Antibody substitutions against a DUF1659 domain-containing protein

A proline near the end of a helix marked the site on this target, a DUF1659 domain-containing protein from Lactobacillaceae. Loops from both chains of an antibody Fv, VH and VL, met around it. All structures and binding outcomes here were predicted by computation, and none came from an experiment.

Target sequence: MAVQTVFNSSKLRIDYMKEGSEKLKSLTLTNLDKNATNEQIGQIVDSVKPLINGTIAAFYLTKVERGIDDAD

Starting binder: VH: EVQLVQSGAEVKKPGESLKISCKGSGYTFTKNPIGWVRQMPGKGLEWMGMIIPLIGYSYYSEKFKVQVTISADKSISTAYLQWSSLKASDTAMYYCARQNTPLGYALDYWGQGTLVTVSS VL: DIVMTQTPLSLSVTPGQPASISCRSSQSLVSVDGKNLLHWYLQKPGQSPQLLIYEASKRFSGVPDRFSGSGSGTDFTLKISRVEAEDVGVYYCMQSVDLPLTFGQGTKVEIK

The predicted pose of the binder on its target:
Amino acid sequence: MAVQTVFNSSKLRIDYMKEGSEKLKSLTLTNLDKNATNEQIGQIVDSVKPLINGTIAAFYLTKVERGIDDAD
Amino acid sequence: EVQLVQSGAEVKKPGESLKISCKGSGYTFTKNPIGWVRQMPGKGLEWMGMIIPLIGYSYYSEKFKVQVTISADKSISTAYLQWSSLKASDTAMYYCARQNTPLGYALDYWGQGTLVTVSS
Amino acid sequence: DIVMTQTPLSLSVTPGQPASISCRSSQSLVSVDGKNLLHWYLQKPGQSPQLLIYEASKRFSGVPDRFSGSGSGTDFTLKISRVEAEDVGVYYCMQSVDLPLTFGQGTKVEIK
């Protein structure tokens, strides 16, 4: 089996605690480019800070690739 | 220099659709959200919502959530505000503005405005 | 939604005299970073709004130093040390600590 992968999707999950809350919440943003830079990720996080209005605990970048069988 | 240039004034009838545009230049369009602001005749300013052009994420003020669609085409540095069915109460001036995240999300540059008139 | 309340709603000023506009918010405008996310705009007659002051007290590029902002938390003030004819228009405060962004109702400044 000759295995290759192709880009499928990329998403950013931001884990945060809303101001005045101890509960961990998540915001997931999809449609990231496969070549998104750390600078661009930082810009996205900065852009949604008023939506979060709280403390960011962590963020995670997930890249999904789909496996294909490259056999003639 | 940073500029936001909006499409021209519109005169429409109730029930018609409309899409107005806001083209940014002089900066990297995908670095900042674009917000839309309504000003009804003789009234104050109302923030309608925003778009993050890099990923196409839109956020709406609850008042406008089902009334308009905010979108962008980052390949031509343009944001859009659109209605599927206009009402007379949609008559207003509509501004786009850049939400400058380093400046605390201040609306630092504004388009010239698009006057939308809806009457029978 | 954070409610922004401006006083006065209208102000008539003799040229060269000071003017002061108050803005109060229904909730604290202090971000988790400790910044006061309160901004001031001027809309001159027939024009788009323009940014004057950001983060309560910082003057935007090209804004004359006769404009100053102060305050913190829920109480903010815009001052014009000497009002000029070109300063007429409607002044708005806006908060950006939480979505939706919200404006005050505006303060109309006129020359008498």
């Amino acid at each position: 089996m000759a295995v290759q992968t192709v880009f499928n999707s990329s998403k950013l999950r931001i884990d945060y605690m809303k101001e005045g809350s101890e509960k961990l919440k998540s915001l997931t943003l999809t449609n990231l480019d496969k070549n998104a830079t750390n600078e661009q990720i930082g810009q996205i996080v900065d852009s949604v800070k008023p939506l979060i209005n709280g403390t960011i605990a962590a963020f995670y970048l997930t890249k999904v690739e789909r496996g294909i069988d490259d056999a003639d | 220099e940073v500029q936001l240039v909006q499409s021209g004034a519109e005169v429409k009838k109730p029930g018609e659709s409309l899409k107005i545009s806001c083209k940014g230049s002089g900066y990297t369009f995908t670095k900042n959200p674009i917000g839309w602001v309504r000003q009804m005749p003789g009234k104050g300013l109302e923030w309608m919502g925003m778009i993050i052009p890099l990923i196409g994420y839109s956020y709406y003020s609850e008042k406008f959530k089902v009334q308009v669609t905010i979108s962008a085409d980052k390949s031509i540095s343009t944001a859009y505000l659109q209605w599927s069915s206009l009402k007379a109460s949609d008559t207003a001036m509509y501004y786009c503005a850049r939400q400058n995240t380093p400046l605390g999300y201040a609306l630092d540059y504004w388009g010239q405005g698009t006057l939308v008139t809806v009457s029978s | 939604d954070i409610v922004m309340t401006q006083t006065p709603l209208s102000l008539s000023v003799t040229p060269g005299q000071p003017a002061s506009i108050s803005c109060r918010s229904s909730q604290s405008l202090v971000s988790v970073d400790g910044k006061n996310l309160l901004h001031w705009y001027l809309q001159k007659p027939g024009q788009s709004p323009q940014l004057l002051i950001y983060e309560a007290s910082k003057r935007f590029s090209g804004v004359p130093d006769r404009f100053s902002g102060s305050g913190s938390g829920t109480d903010f003030t815009l001052k014009i040390s000497r009002v000029e004819a070109e300063d007429v228009g409607v002044y708005y405060c806006m908060q950006s600590v939480d979505l939706p962004l919200t404006f005050g109702q505006g303060t109309k400044v006129e020359i008498k």

Residues are numbered sequentially along each chain, not by an antibody scheme. Binder residues carry the label VH or VL, and all others belong to the target. Each variant was made from, and compared with, the parent sequence, meaning the best design up to that point.

The first variant was VH I55->N/VL L99->W. VH I55 lay against target L29, L32 and I44 and made a backbone hydrogen bond to N31. VL L99 touched P50 and L51, with its backbone hydrogen-bonded to that of P50. With these substitutions, affinity was predicted to decrease, and no reliable bound structure emerged. A polar amide may have suited the hydrophobic patch poorly, or tryptophan may have crowded the helix end, but the effects could not be separated.

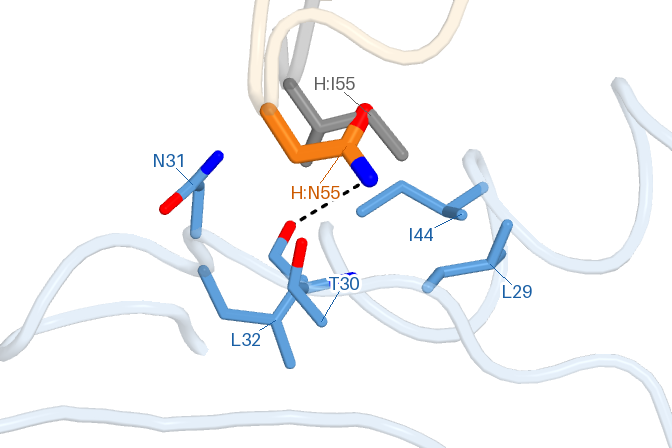
VH I55->N is shown with the old side chain in gray, the new one in orange, and target L29, T30, N31, L32 and I44 in blue. Only one of the repeated predictions is pictured each time, with dashes for its possible hydrogen bonds; the text goes by what most predictions agree on, which may be fewer bonds.

VH Y105->Q replaced a CDR-H3 tyrosine that rested on target P50 and hydrogen-bonded to the backbone of D46. The substitution was expected to lower affinity. The complex could not be modelled with confidence, so one could only infer that, in these surroundings, glutamine did not make up for the tyrosine's contacts.

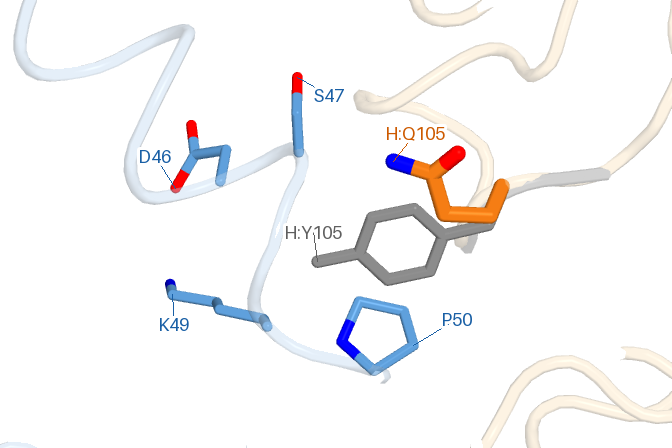
VH Y105->Q is laid onto the parent's pose beside target D46, S47, K49 and P50.

VH Y105->F kept the ring that lay on P50 and removed the hydroxyl that could bond to the D46 backbone. So altered, the binder was predicted to bind more readily. Phenylalanine settled against D46, S47, K49 and P50, suggesting that broader packing along the helix outweighed the lost hydrogen bond. This variant became the parent sequence.

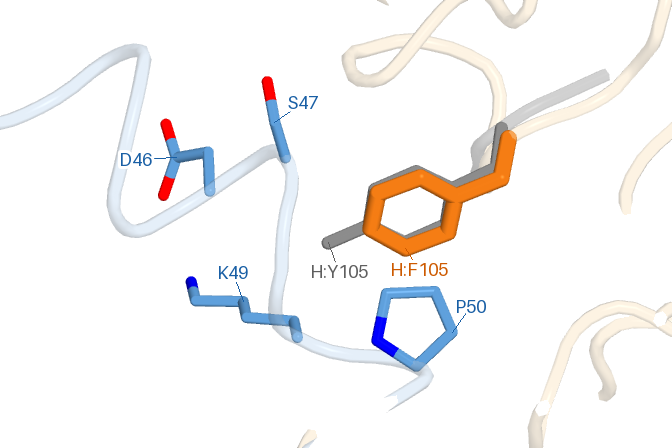
VH Y105->F is shown with target D46, S47, K49 and P50.

VH K31->N changed a CDR-H1 lysine that leaned on target Q43. This variant was expected to bind far more weakly than the parent sequence, and it had no dependable placement on the target. Asparagine is shorter and uncharged, so it may have lost both the reach to Q43 and an attraction to nearby E39.

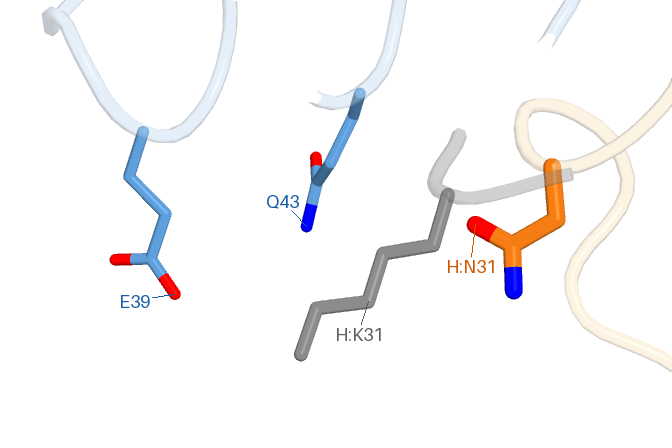
VH K31->N is shown with target E39 and Q43.

Next came VH Y59->S/VL V97->S. The tyrosine, in CDR-H2, sat against target L51, while the valine, in CDR-L3, only grazed P50 and N53. With both serines in place, predicted binding went down sharply, and the bound arrangement was uncertain. Loss of aromatic cover over L51 was a plausible cause, although the valine might also have supported its own loop.

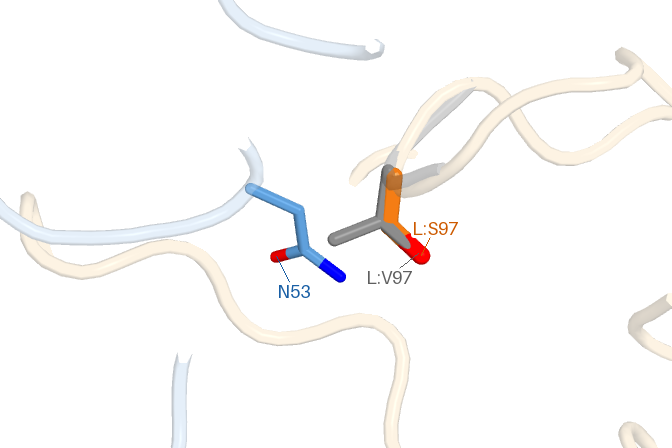
VL V97->S is laid onto the parent's pose near target N53.

VH K31->I exchanged the lysine beside Q43 for a branched hydrophobic residue. For predicted binding, this was very harmful, and no trustworthy complex was obtained. Since neither a polar nor a nonpolar neutral residue had served here, lysine's length, its charge or both probably mattered.

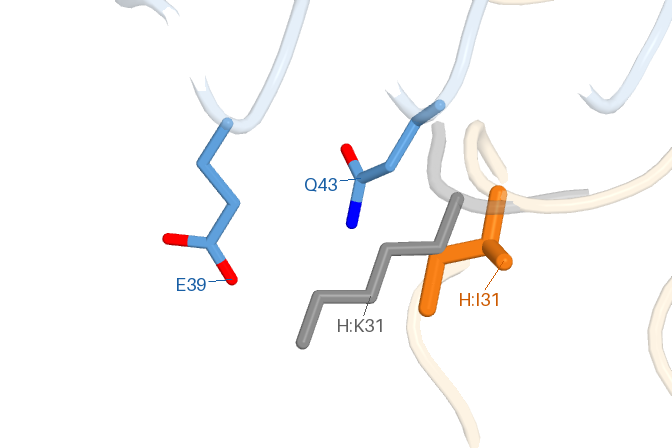
VH K31->I is shown with target E39 and Q43.

VH K31->N/VH F105->N altered the lysine on Q43 together with the ring lying along D46, S47, K49 and P50. With this pair, affinity was predicted to fall steeply, and the new contacts could not be assigned. VH K31->N had already caused a large predicted loss alone, so the result said little about asparagine at VH 105.

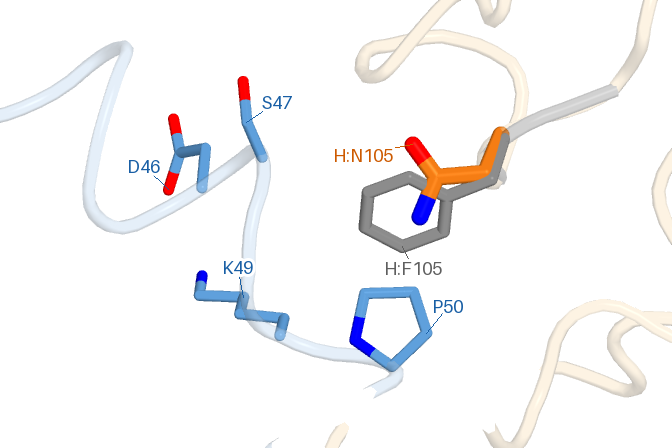
VH F105->N is laid onto the parent's pose beside target D46, S47, K49 and P50.

VL L99->A shortened the CDR-L3 leucine that touched P50 and L51 and shared a backbone hydrogen bond with P50. The substitution was expected to raise affinity greatly. Alanine kept that bond, which needs no side chain, and still touched L51, though it no longer packed against P50. VH M50 now reached L51 as well. A smaller residue probably let the helix end seat more comfortably between the two chains. The substitution joined VH F105 in the parent sequence.

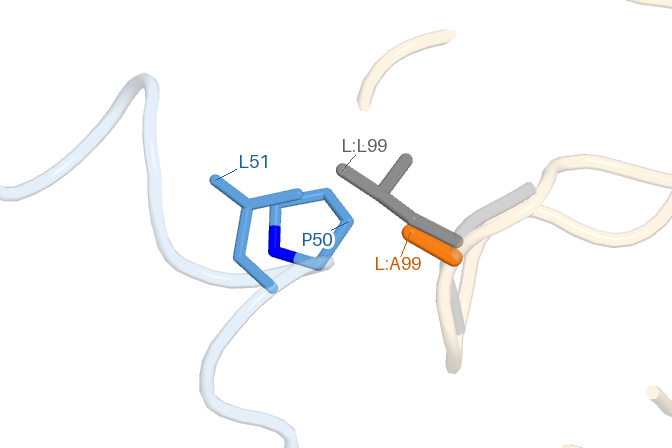
VL L99->A is shown with target P50 and L51.

VH P102->K/VH F105->Q changed two CDR-H3 residues. The proline had no consistent contact with the target, and the phenylalanine by now lay against D46, K49 and P50. The resulting binder was predicted to bind more readily, and both substitutions were carried forward. VH Q105 hydrogen-bonded to the backbone of D46 and S47 while still touching P50, whereas VH K102 found no lasting partner. Elsewhere, VH T101 gained contact with S47, VL A99 met P50, and VL D33 formed a salt bridge with K49.

A glutamine amide can donate hydrogen bonds to neighbouring backbone carbonyls, which may have suited this stretch of helix. Yet glutamine at VH 105 had lowered predicted binding in the starting design. Its value therefore seemed to depend on the smaller VL A99, on a loop freed from its proline, or on both, and neither half of this pair could take the credit alone.

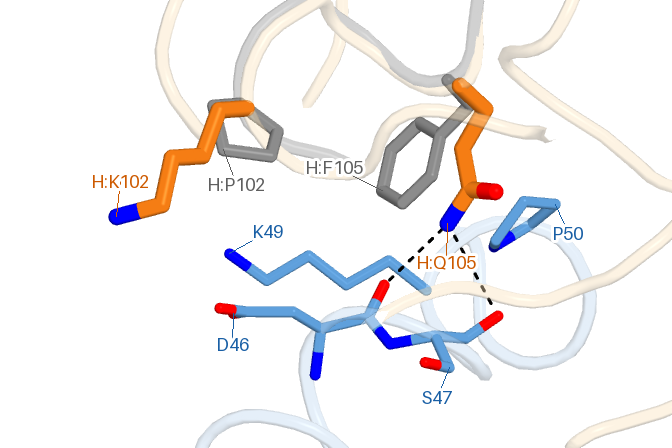
VH P102->K/VH F105->Q is shown with target D46, S47, K49 and P50.

VH Q105->K replaced the glutamine that bonded to the D46 and S47 backbone and touched P50. Compared with the parent sequence, the variant was expected to bind far more weakly. No convincing bound structure was found. Lysine may have matched the amide's geometry poorly while bringing a positive charge into a close-packed spot near K49.

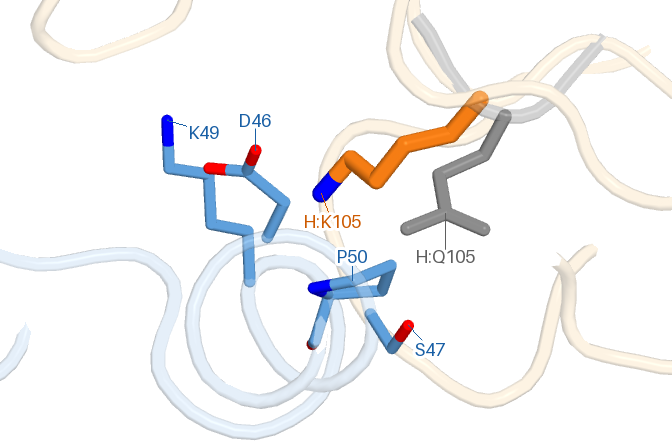
VH Q105->K is laid onto the parent's pose beside target D46, S47, K49 and P50.

VH Q105->Y put the original tyrosine in place of that same backbone-bonding glutamine. When this substitution was made, predicted binding went down. Tyrosine lay against D46 and P50 and bonded to the backbone of D46, but not S47. The salt bridge from VL D33 to K49 and the contact of VL A99 with P50 also disappeared, suggesting that in this setting the ring held VL slightly away from the helix.

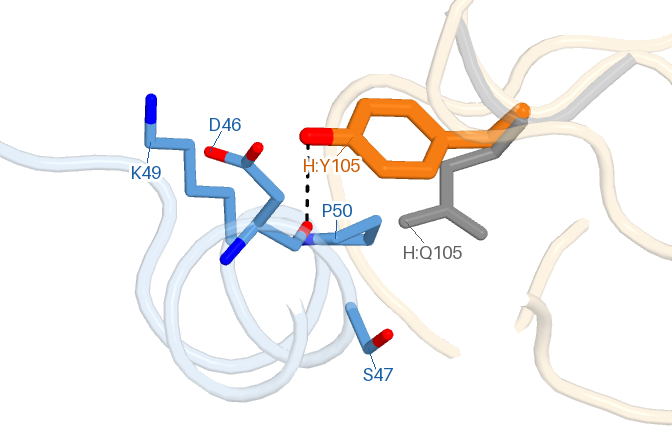
VH Q105->Y is shown with target D46, S47, K49 and P50.

VH Y57->F/VH T101->R involved a CDR-H2 tyrosine lying on L29 and L51 and a CDR-H3 threonine touching D46 and S47. For predicted binding, the pair was about neutral, and the parent sequence was retained. Phenylalanine preserved the leucine contacts. Arginine lay along Q43 and D46 and formed a salt bridge with D46, but VH Q105 lost its bond to the S47 backbone. The gain and the loss may have offset each other.

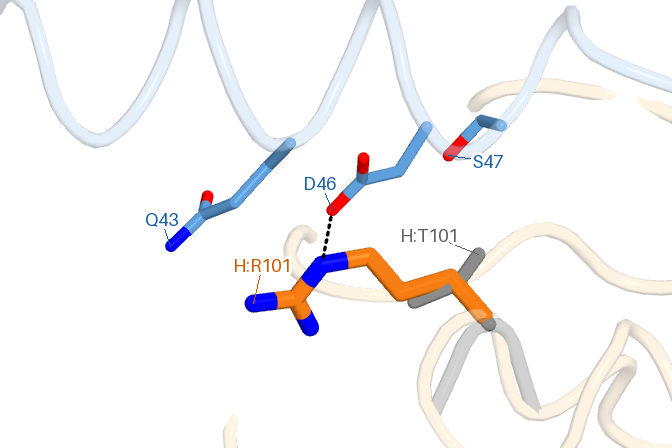
VH T101->R is shown with target Q43, D46 and S47.

VH Y57->F alone removed just the hydroxyl from the ring on L29 and L51. Affinity was predicted to stay about where it was, and the substitution was not kept. Phenylalanine touched the same leucines, so the ring probably did the work. This also implied that the arginine in the preceding variant had made little net difference.

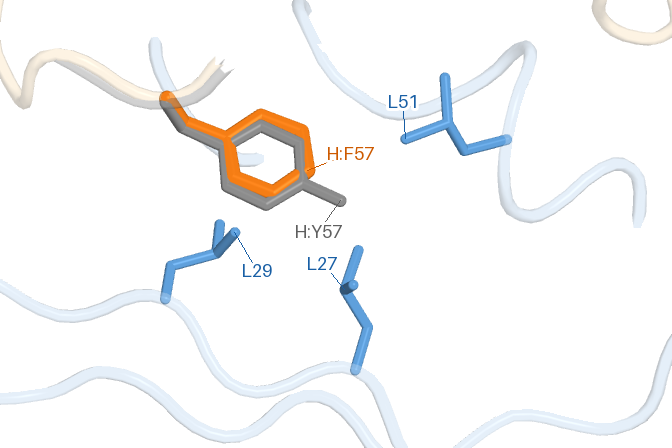
VH Y57->F is shown with target L27, L29 and L51.

VH T101->S/VL D98->Y trimmed the threonine on D46 and S47 and replaced a CDR-L3 aspartate that touched N53 and formed a salt bridge with K18. These substitutions were expected to lower affinity greatly. Serine only brushed D46 and S47, and VH Q105 again lost its bond to S47. Tyrosine stayed against N53 and hydrogen-bonded to E19 and N53, while VH K31 gained a salt bridge with E39. Those additions apparently could not repay the looser helix contact, the lost pairing with K18, or the two together.

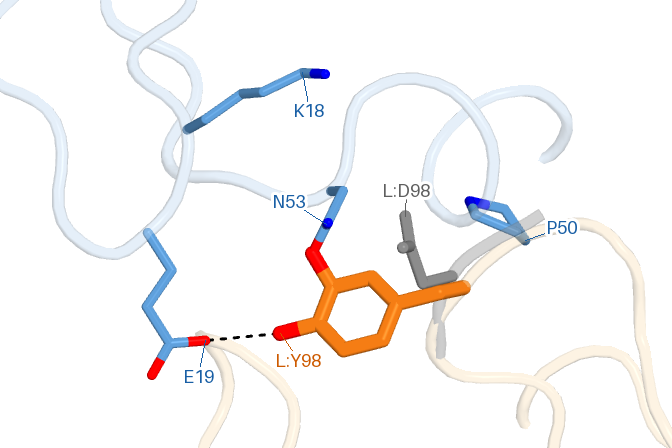
VL D98->Y is shown with target K18, E19, P50 and N53.

VH P33->R put a long, charged side chain in place of a CDR-H1 proline that rested against S47. The binder was now predicted to bind much less readily, and its position on the target was unresolved. There was probably too little room for arginine against the helix, although the proline may also have helped shape the loop.

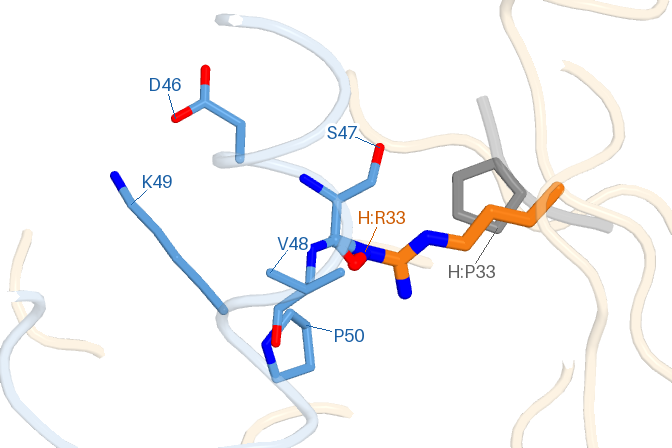
VH P33->R is shown with target D46, S47, V48, K49 and P50.

The best design overall carried VH P102->K/VH Y105->Q/VL L99->A relative to the start. It was predicted to bind far better than the starting binder, and its interface was modelled with confidence.

Final binder: VH: EVQLVQSGAEVKKPGESLKISCKGSGYTFTKNPIGWVRQMPGKGLEWMGMIIPLIGYSYYSEKFKVQVTISADKSISTAYLQWSSLKASDTAMYYCARQNTKLGQALDYWGQGTLVTVSS VL: DIVMTQTPLSLSVTPGQPASISCRSSQSLVSVDGKNLLHWYLQKPGQSPQLLIYEASKRFSGVPDRFSGSGSGTDFTLKISRVEAEDVGVYYCMQSVDAPLTFGQGTKVEIK

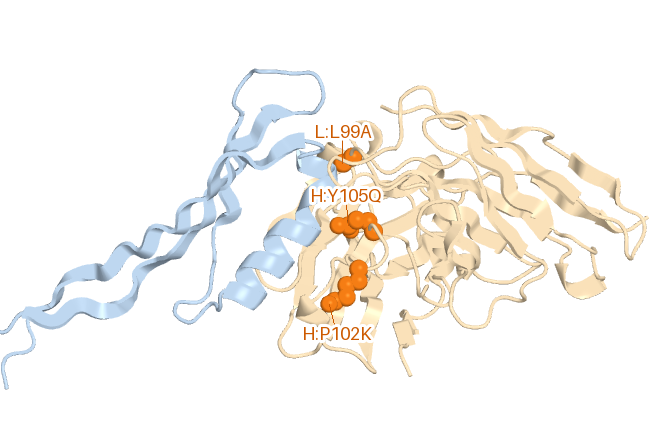
The whole final complex is shown with the target in pale blue, the binder in pale orange, and the side chains that differ from the start as orange spheres.

Taken together, the predictions favored a close fit around the target helix from D46 to L51. That meant a small residue at VL 99, with its backbone bonded to P50, and a compact proline at VH 33 against S47. At VH 105, phenylalanine was preferred in the starting background, but alongside VL A99 and VH K102 the best residue tried was a glutamine bonding to the helix backbone. The hydrophobic surface of L29, L32, I44 and L51 was covered by VH M50, L54, I55, Y57 and Y59, with either tyrosine or phenylalanine serving at VH 57. Around this core, the favored design kept VH K31 on Q43, VH T101 on D46 and S47, and the acidic VL D33 and VL D98 opposite K49 and K18.

The predictions argued against arginine at VH 33, lysine at VH 105 and shorter neutral residues at VH 31. Less certainly, because these came only in paired substitutions, they disfavored small polar residues at VH 55 and VH 59 and large aromatics at VL 98 and VL 99. A new salt bridge or hydrogen bond did not guarantee better predicted binding when existing contacts were given up in exchange.